# Side-chain edits in a nanobody directed at a Streptomyces STAS domain protein

The binder covers a largely helical surface of a STAS domain-containing protein from Streptomyces. Exposed hydrophobic side chains lie there among polar residues and arginines, with short loops alongside. The binder is a nanobody (VHH) of 126 residues, numbered sequentially along its chain and not by an antibody scheme.

Target sequence: MPDSVSRPTCIVEQYTSEGSWVVVVRGDLDMDTVPALREAMERAASALPVLILDVSEVSFADSTALNLLLRIHQTTTLRIAAAPAQMLRMLEVTGTDQVLNLYPSTEQACAATTR

Starting binder sequence: QVQLQESGGGLVQAGGSLRLSCAASGNTEDLLLMGWYRQAPGKERELVASILLETRTKYADSVKGRFTISRDNAKNTVYLQMNSLKPEDTAVYYCAAGQIDLAAPGIFSESNFAYWGQGTQVTVSS

The predicted pose of the binder on its target:
């Protein structure tokens, strides 16, 4: 049987909670992993009005990731939960922390009643 | 592939107003930044105004208070309302669009605008 190489993926879990679709990601968010993430987020956005992206275990995010988040933000209520310090610094440097809806935890993102 | 088409340019007397429009077509879903640049004869192209999504804006100092950028994402269209026009506003106005590159000095850096329109002439007479 020929060896097949699994494509890198950042998605570790997806589930619904209190009317929100939660996508949990880990590791690198870059041009290799973003295509699968984009498909999952677009599907979630078409299915439920609130999409929560749990980024607690993300180790790296680049321009490709940031542009994806901003794109999805245009199309649904997107909540970014548990951003690590390095990701928060990237968002602050770019000023996009004032555009994206950031929450300290997935639990708080699920419980939010607006945005 | 993205195409940008400007409209609304023309000749106007000083103190007058014009509204520029720019319609984007093609693969527009990744256009997070849109904006307007202008170039007068013999001068370098310069930023006039830019906008991220429908929210954050940046203006050149020379147009603040007189020009307003706005964007209708549903129509993939960006607008520039130009009031209190002056002869020094005479230029070809270019629509531009793109997305963020973290290597750039800031999100509204010219290098982030990968797509450019053909330009529309604005002439302000005394």
């Amino acid at each position: 049987m020929p060896d097949s190489v699994s494509r890198p993926t950042c998605i570790v879990e997806q589930y619904t909670s209190e009317g929100s679709w939660v996508v949990v990601v880990r590791g690198d968010l870059d041009m290799d992993t973003v295509p699968a993430l984009r498909e999952a987020m677009e599907r979630a956005a078409s299915a439920l009005p609130v999409l929560i992206l749990d980024v607690s275990e993300v180790s790296f995010a680049d321009s490709t990731a940031l542009n994806l988040l901003l794109r999805i933000h245009q199309t649904t209520t997107l909540r970014i939960a548990a951003a690590p310090a390095q990701m928060l610094r990237m968002l602050e440097v770019t000023g996009t922390d004032q555009v994206l809806n950031l929450y300290p935890s997935t639990e708080q993102a699920c419980a939010a009643t607006t945005r | 592939q993205v195409q940008l088409q400007e409209s609304g340019g023309g000749l106007v007397q000083a103190g007058g107003s014009l509204r520029l429009s720019c319609a984007a077509s093609g693969n527009t879903e990744d256009l997070l930044l849109m904006g307007w640049y202008r170039q007068a004869p013999g001068k370098e192209r310069e930023l006039v105004a830019s906008i991220l999504l429908e929210t954050r804006t940046k203006y050149a100092d020379s147009v603040k208070g007189r020009f307003t950028i706005s964007r209708d994402n549903a129509k993939n269209t960006v607008y520039l309302q130009m009031n209190s026009l002056k002869p020094e506003d005479t230029a070809v106005y270019y629509c531009a669009a793109g997305q963020i590159d973290l290597a750039a000095p800031g999100i509204f850096s010219e290098s982030n605008f990968a797509y450019w329109g053909q330009g529309t002439q604005v002439t302000v007479s005394s």

At the outset, the binder's CDR1 loop meets target Arg38, Asn67, Leu70 and Arg71, while CDR2 reaches Gln74, Thr94 and Gly95. CDR3 lies against target Asp62, Ser63, Leu66, Asn67, Met90 and Thr94.

All structures and outcomes here come from computation, and none from experiment. Each variant is built on, and compared with, the best design so far, called the current lead.

## 1. D30Y

D30Y, in CDR1, ranks about level with the starting design and is not kept. Binder Asp30 forms salt bridges with target Arg38 and Arg71, whereas tyrosine packs against Asn67 and Arg71. Either the new packing offsets the lost charge pairing, or neither contributes much.

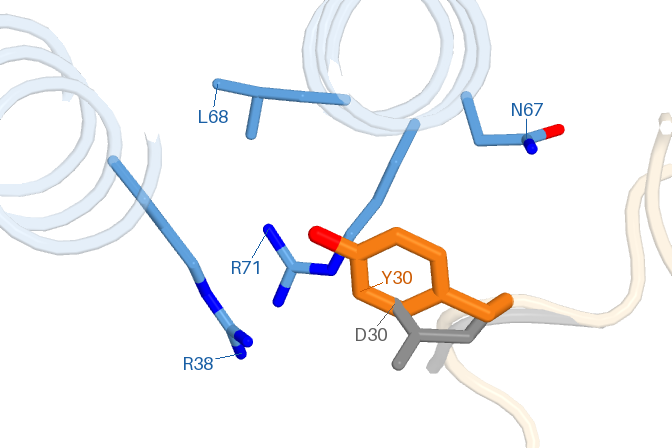
D30Y near target Arg38, Asn67, Leu68 and Arg71, with the old side chain in gray, the new one in orange and target residues in blue. These views use one predicted model apiece and draw its polar contacts as dashes; the text goes by what most predictions agree on, which may be fewer bonds.

## 2. D101R

With D101R in CDR3, the modelled interface deteriorates sharply. Binder Asp101 only grazes target Ser63, and the arginine variant has no reliable pose. So faint a contact does not explain the loss; the longer, oppositely charged side chain may disturb the loop itself.

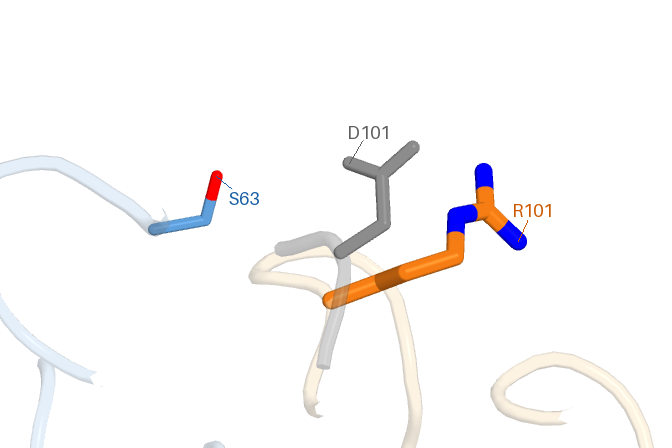
D101R beside target Ser63.

## 3. I100M

The CDR3 edit I100M ranks far worse. Binder Ile100 packs against target Leu66 and hydrogen-bonds to Asn67 through its backbone, but with methionine the complex cannot be placed with confidence. Both side chains are hydrophobic, which suggests that isoleucine's compact, branched shape matters.

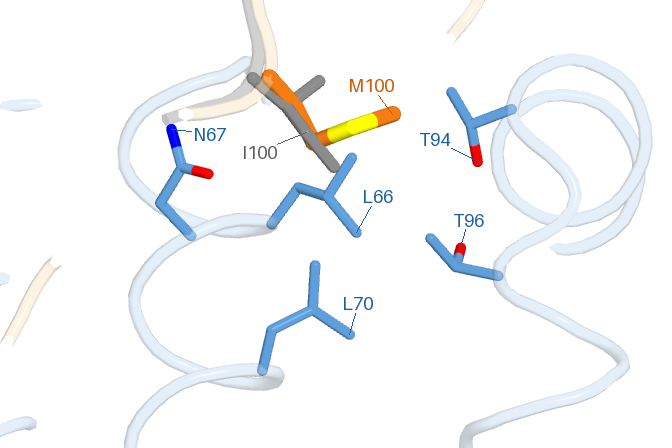
I100M among target Leu66, Asn67, Leu70, Thr94 and Thr96.

## 4. Q99Y

Q99Y, also in CDR3, comes out behind in the prediction. Binder Gln99 rests against target Asn67, while the tyrosine variant yields no dependable arrangement. A rigid ring may fit beside this polar residue less easily than a flexible amide.

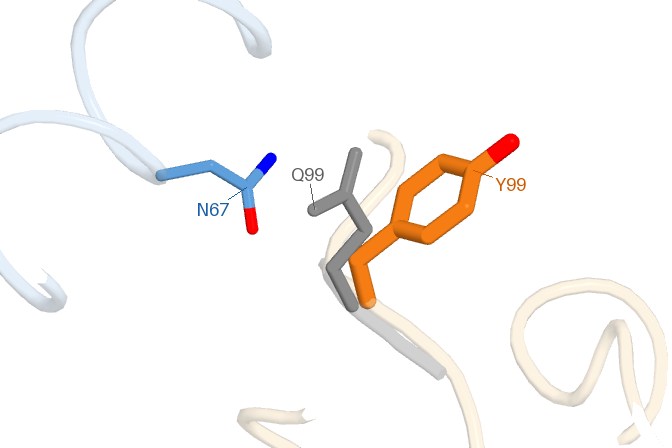
Q99Y next to target Asn67.

## 5. L52Q

L52Q in CDR2 is predicted to weaken binding greatly. Binder Leu52 only brushes target Thr96 and Val99, yet glutamine leaves the docking uncertain. A polar amide probably suits these largely nonpolar surroundings poorly.

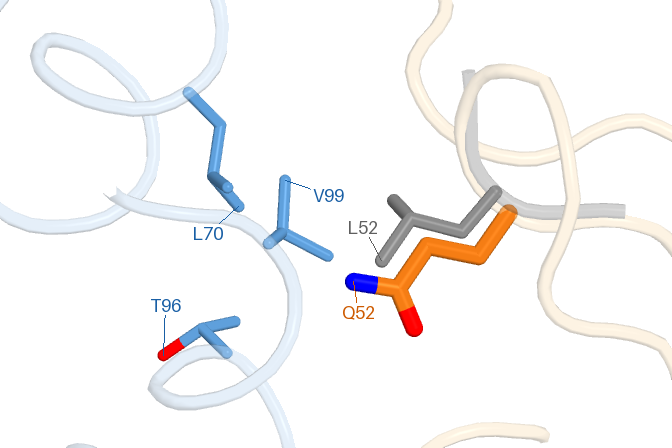
L52Q with target Leu70, Thr96 and Val99.

## 6. T55K+I107T

The modelled interface improves with T55K+I107T, and this variant becomes the current lead. In CDR2, binder Thr55 scarcely reaches target Val99, whereas lysine packs against it, presumably through its long hydrocarbon stem. In CDR3, Ile107 packs against target Thr94, and the replacing threonine hydrogen-bonds to that residue's backbone.

Binder Leu52 also gains packing against target Val99, and binder Leu53 against target Leu70. Because the edits arrive together, neither can be credited alone.

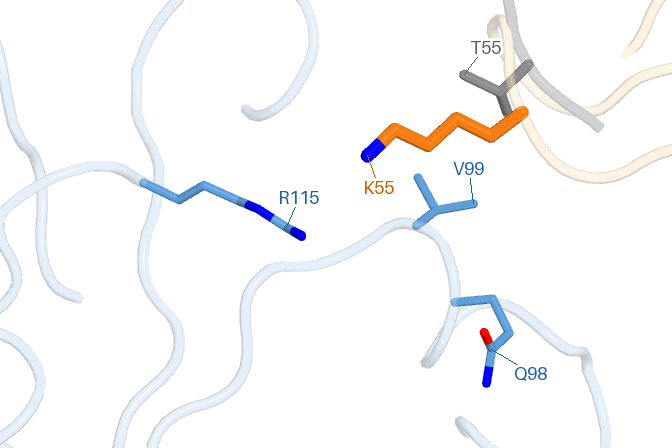
T55K near target Gln98, Val99 and Arg115.

## 7. L53H

L53H, in CDR2, is far inferior by the score. Binder Leu53 nestles among target Leu70, His73, Gln74 and Val99, and no trustworthy pose emerges with histidine. A flat, polar ring is probably a poor substitute for an aliphatic side chain in this partly hydrophobic site.

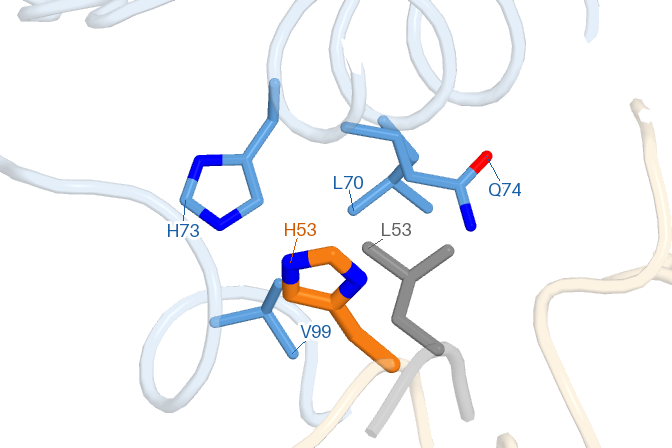
L53H among target Leu70, His73, Gln74 and Val99.

## 8. G106S

G106S in CDR3 ranks better and is carried forward. Neither glycine nor serine makes persistent contact with the target, so the contacts do not account for the gain. Serine allows fewer backbone conformations and might steady the loop.

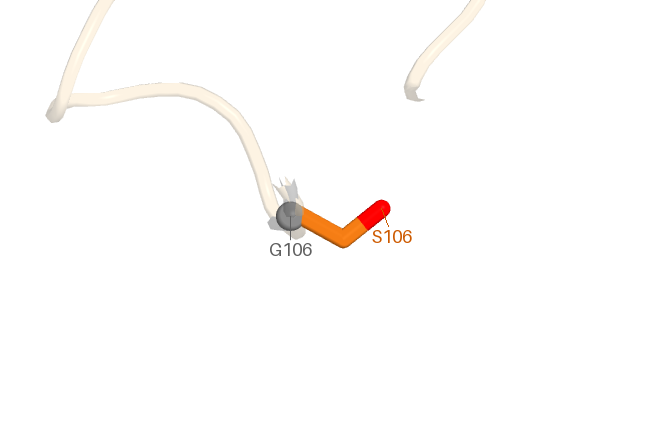
G106S, with no target residue close enough to be drawn.

## 9. L52M

The CDR2 edit L52M falls far behind in the prediction. Binder Leu52 packs against target Val99; methionine extends this to Leu70 and Thr96, and binder Lys55 gains a hydrogen bond to the backbone of Val99. These added contacts do not explain the outcome. Taken with L52Q, it suggests that the site prefers branched leucine to longer, more flexible side chains.

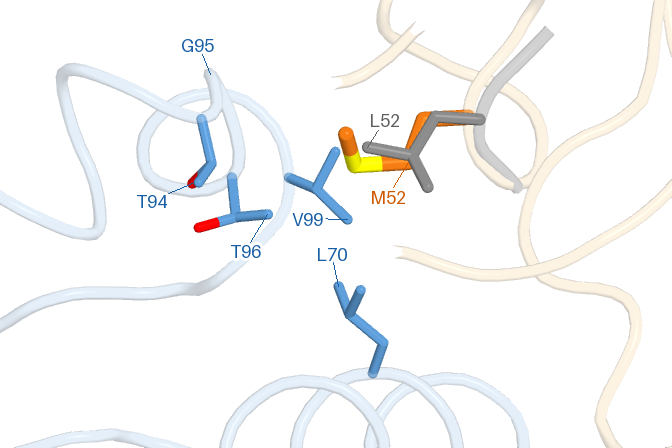
L52M with target Leu70, Thr94, Gly95, Thr96 and Val99.

## 10. I100Y

I100Y, in CDR3, ranks much worse than the current lead. Binder Ile100 holds target Leu66 by packing and Asn67 by a backbone hydrogen bond, whereas tyrosine gives no credible binding geometry. As with methionine, a side chain of longer reach seems to fit this site badly.

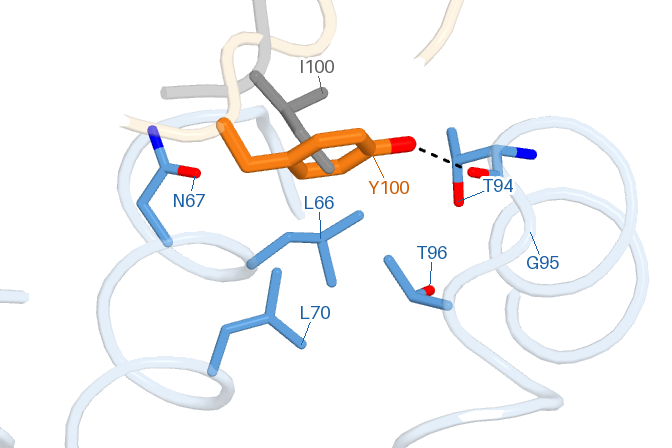
I100Y near target Leu66, Asn67, Leu70, Thr94, Gly95 and Thr96.

## 11. L102D

L102D in CDR3 is predicted to weaken binding. Binder Leu102 packs against target Asp62, Ser63 and Met90, and its backbone hydrogen-bonds to Ser63. Aspartate keeps the Ser63 contacts and adds hydrogen bonds there, but loses the other packing and brings a negative charge close to Asp62. Repulsion and lost hydrophobic contact probably outweigh the new bonds.

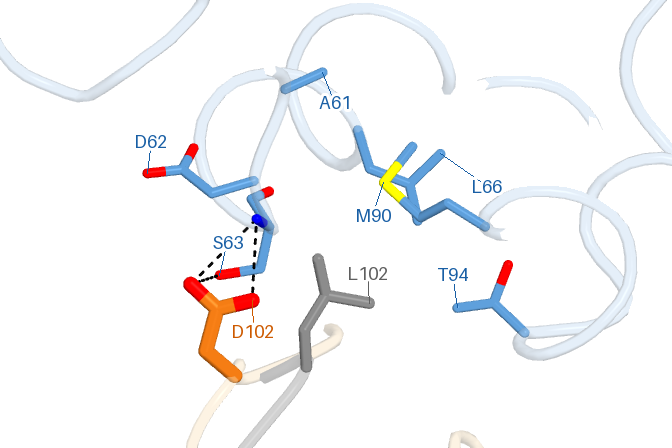
L102D near target Asp62, Ser63, Leu66 and Met90.

## 12. R56Y+Q99D

Under R56Y+Q99D, the modelled interface deteriorates severely. In CDR2, binder Arg56 packs against target Gly95 and Gln98 in the current lead, and tyrosine retains only Gly95. In CDR3, aspartate at position 99 keeps glutamine's packing against target Asn67 and adds a salt bridge to Arg71.

Binder Glu29 gains a salt bridge to target Arg38 and a backbone hydrogen bond to Arg71, while binder Lys55 loses its packing against target Val99. The binder may be shifting toward the arginines at the expense of CDR2, but the loss cannot be assigned to either edit.

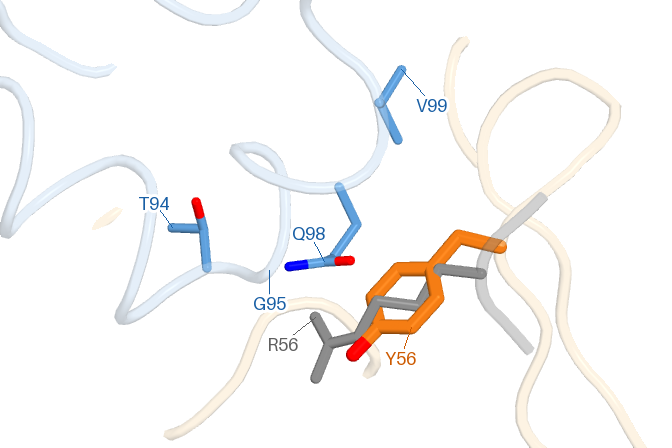
R56Y beside target Thr94, Gly95, Gln98 and Val99.

## 13. D101Y

D101Y, in CDR3, is greatly inferior by the score. Tyrosine, like aspartate, makes only glancing contact with target Ser63, so the interface offers no explanation. Both this edit and D101R replace a small acidic side chain with a large one, hinting that binder Asp101 helps shape the loop.

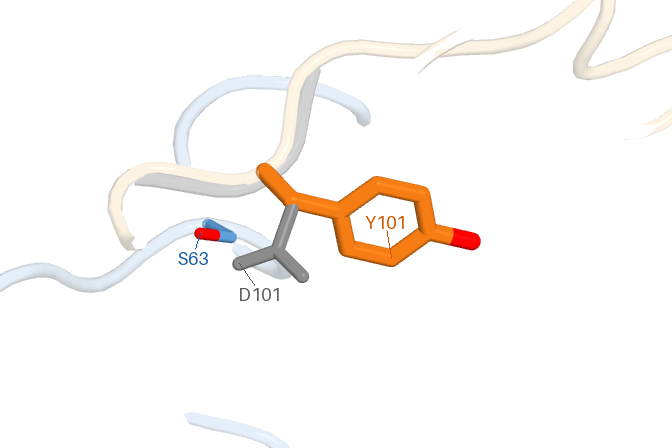
D101Y next to target Ser63.

## 14. L33I

L33I in CDR1 comes out ahead in the prediction and joins the current lead. Neither side chain touches the target consistently, leaving the gain unexplained by contacts. An indirect effect on neighbouring binder Leu32, which does lie in the interface, is possible.

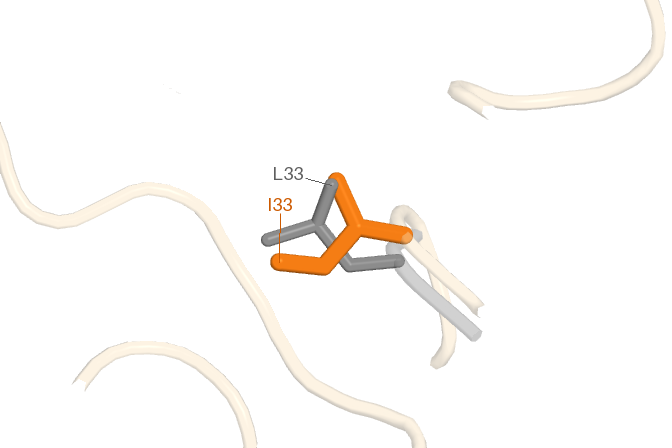
L33I, with no target residue near enough to be shown.

## 15. L102G

The CDR3 edit L102G ranks far worse. Glycine removes the side chain that packs against target Asp62, Ser63 and Met90, and the variant's placement becomes uncertain. Together with L102D, this points to a need for hydrophobic bulk, although added loop flexibility may also contribute.

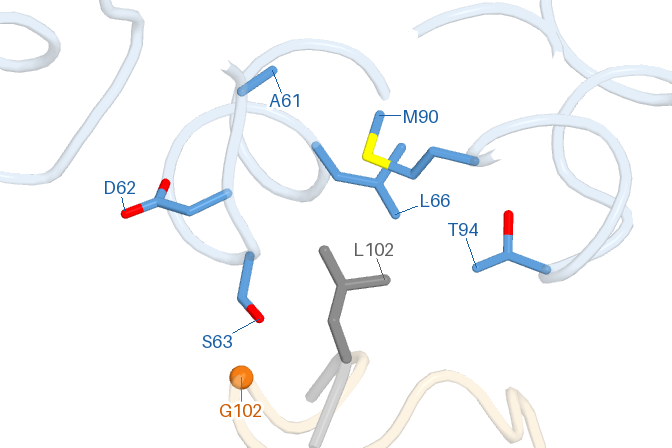
L102G laid onto the earlier design's pose, near target Asp62, Ser63, Leu66 and Met90.

## 16. R56L

R56L, in CDR2, is predicted to strengthen binding and is retained. Binder Arg56 packs against target Gly95 and, in the current lead, hydrogen-bonds to the backbone of Thr94. Leucine keeps only the packing, so that bond appears dispensable. A compact nonpolar side chain may cover the glycine without the cost of partly burying a charge.

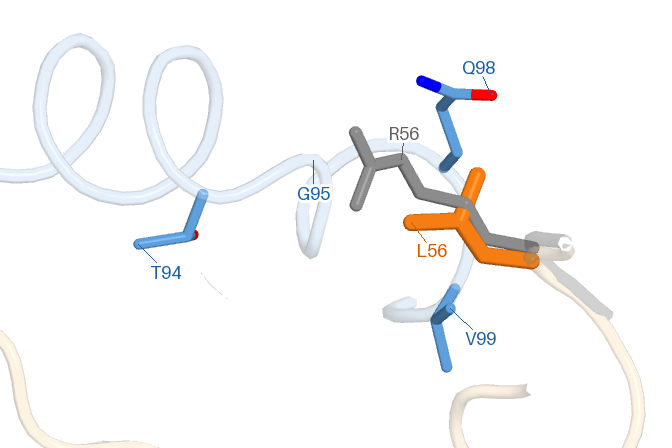
R56L beside target Thr94, Gly95, Gln98 and Val99.

## 17. D30P

With D30P in CDR1 the ranking is essentially unchanged, and the current lead stands. Proline gives up the salt bridge to target Arg71 and makes no lasting contact of its own. Binder Leu52 also loses packing against target Thr96, and Leu53 against target His73 and Val99. The contacts do not show why these losses cost so little.

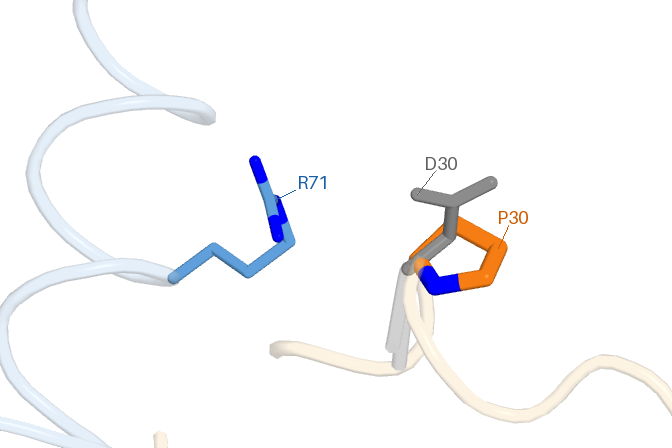
D30P near target Arg71.

## 18. D30N

D30N, in CDR1, comes out about even in the prediction and is not adopted. Neutral asparagine replaces the salt bridge to target Arg71 with a marginal contact. Since tyrosine and proline are also tolerated, this charge pair probably contributes little.

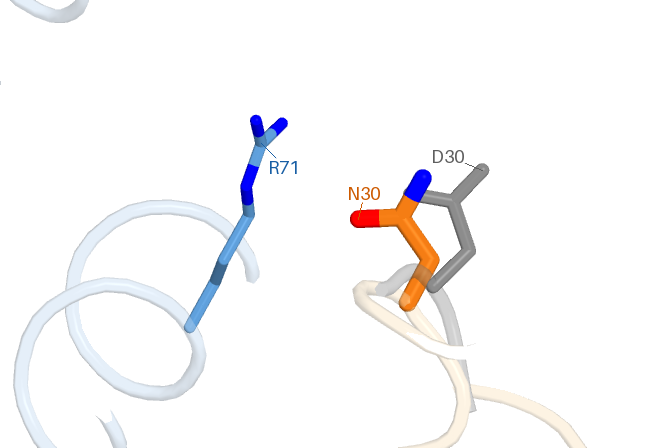
D30N beside target Arg71.

## The best design and what the target favors

The best design is the lead from variant 16, carrying L33I+T55K+R56L+G106S+I107T. It ranks far better than the starting design, and its interface is predicted with confidence.

Final binder sequence: QVQLQESGGGLVQAGGSLRLSCAASGNTEDLLIMGWYRQAPGKERELVASILLEKLTKYADSVKGRFTISRDNAKNTVYLQMNSLKPEDTAVYYCAAGQIDLAAPSTFSESNFAYWGQGTQVTVSS

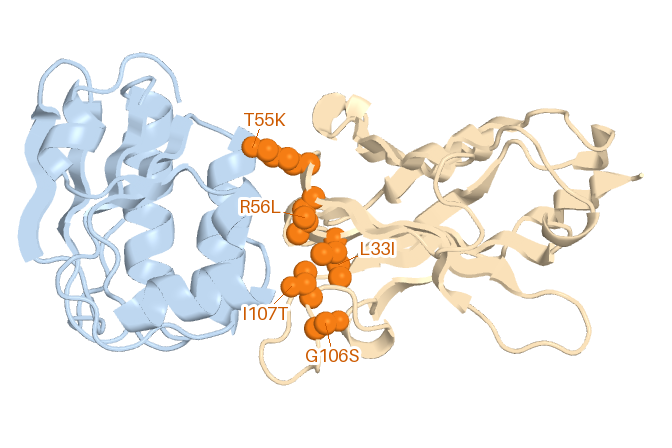
The whole final complex, with the target in pale blue, the binder in pale orange and side chains that differ from the start as orange spheres.

The predictions favor an interface carried by branched aliphatic side chains. In CDR3, binder Ile100 covers target Leu66 and Leu102 covers Asp62, Ser63 and Met90, with their backbones hydrogen-bonded to Asn67 and Ser63, respectively. In CDR2, binder Leu52 and Leu53 cover the patch formed by target Leu70, His73, Gln74, Thr96 and Val99, and Leu56 lies over Gly95.

Binder Lys55 against target Val99 and binder Thr107 at the Thr94 backbone are favored as a pair. Binder Ile33, Ser106 and Asp101 are preferred despite little or no contact, and Gln99 is best kept beside target Asn67. Binder position 30 accepts varied side chains. Binder Glu29, Leu32 and framework Asn73 also touch the target but remain untested.

The predictions argue against methionine or glutamine at binder position 52, histidine at 53, methionine or tyrosine at 100, and large residues at 101. Position 102 should keep its hydrophobic bulk and avoid a negative charge near target Asp62. Extra contacts or salt bridges alone do not signal a better modelled interface on this surface.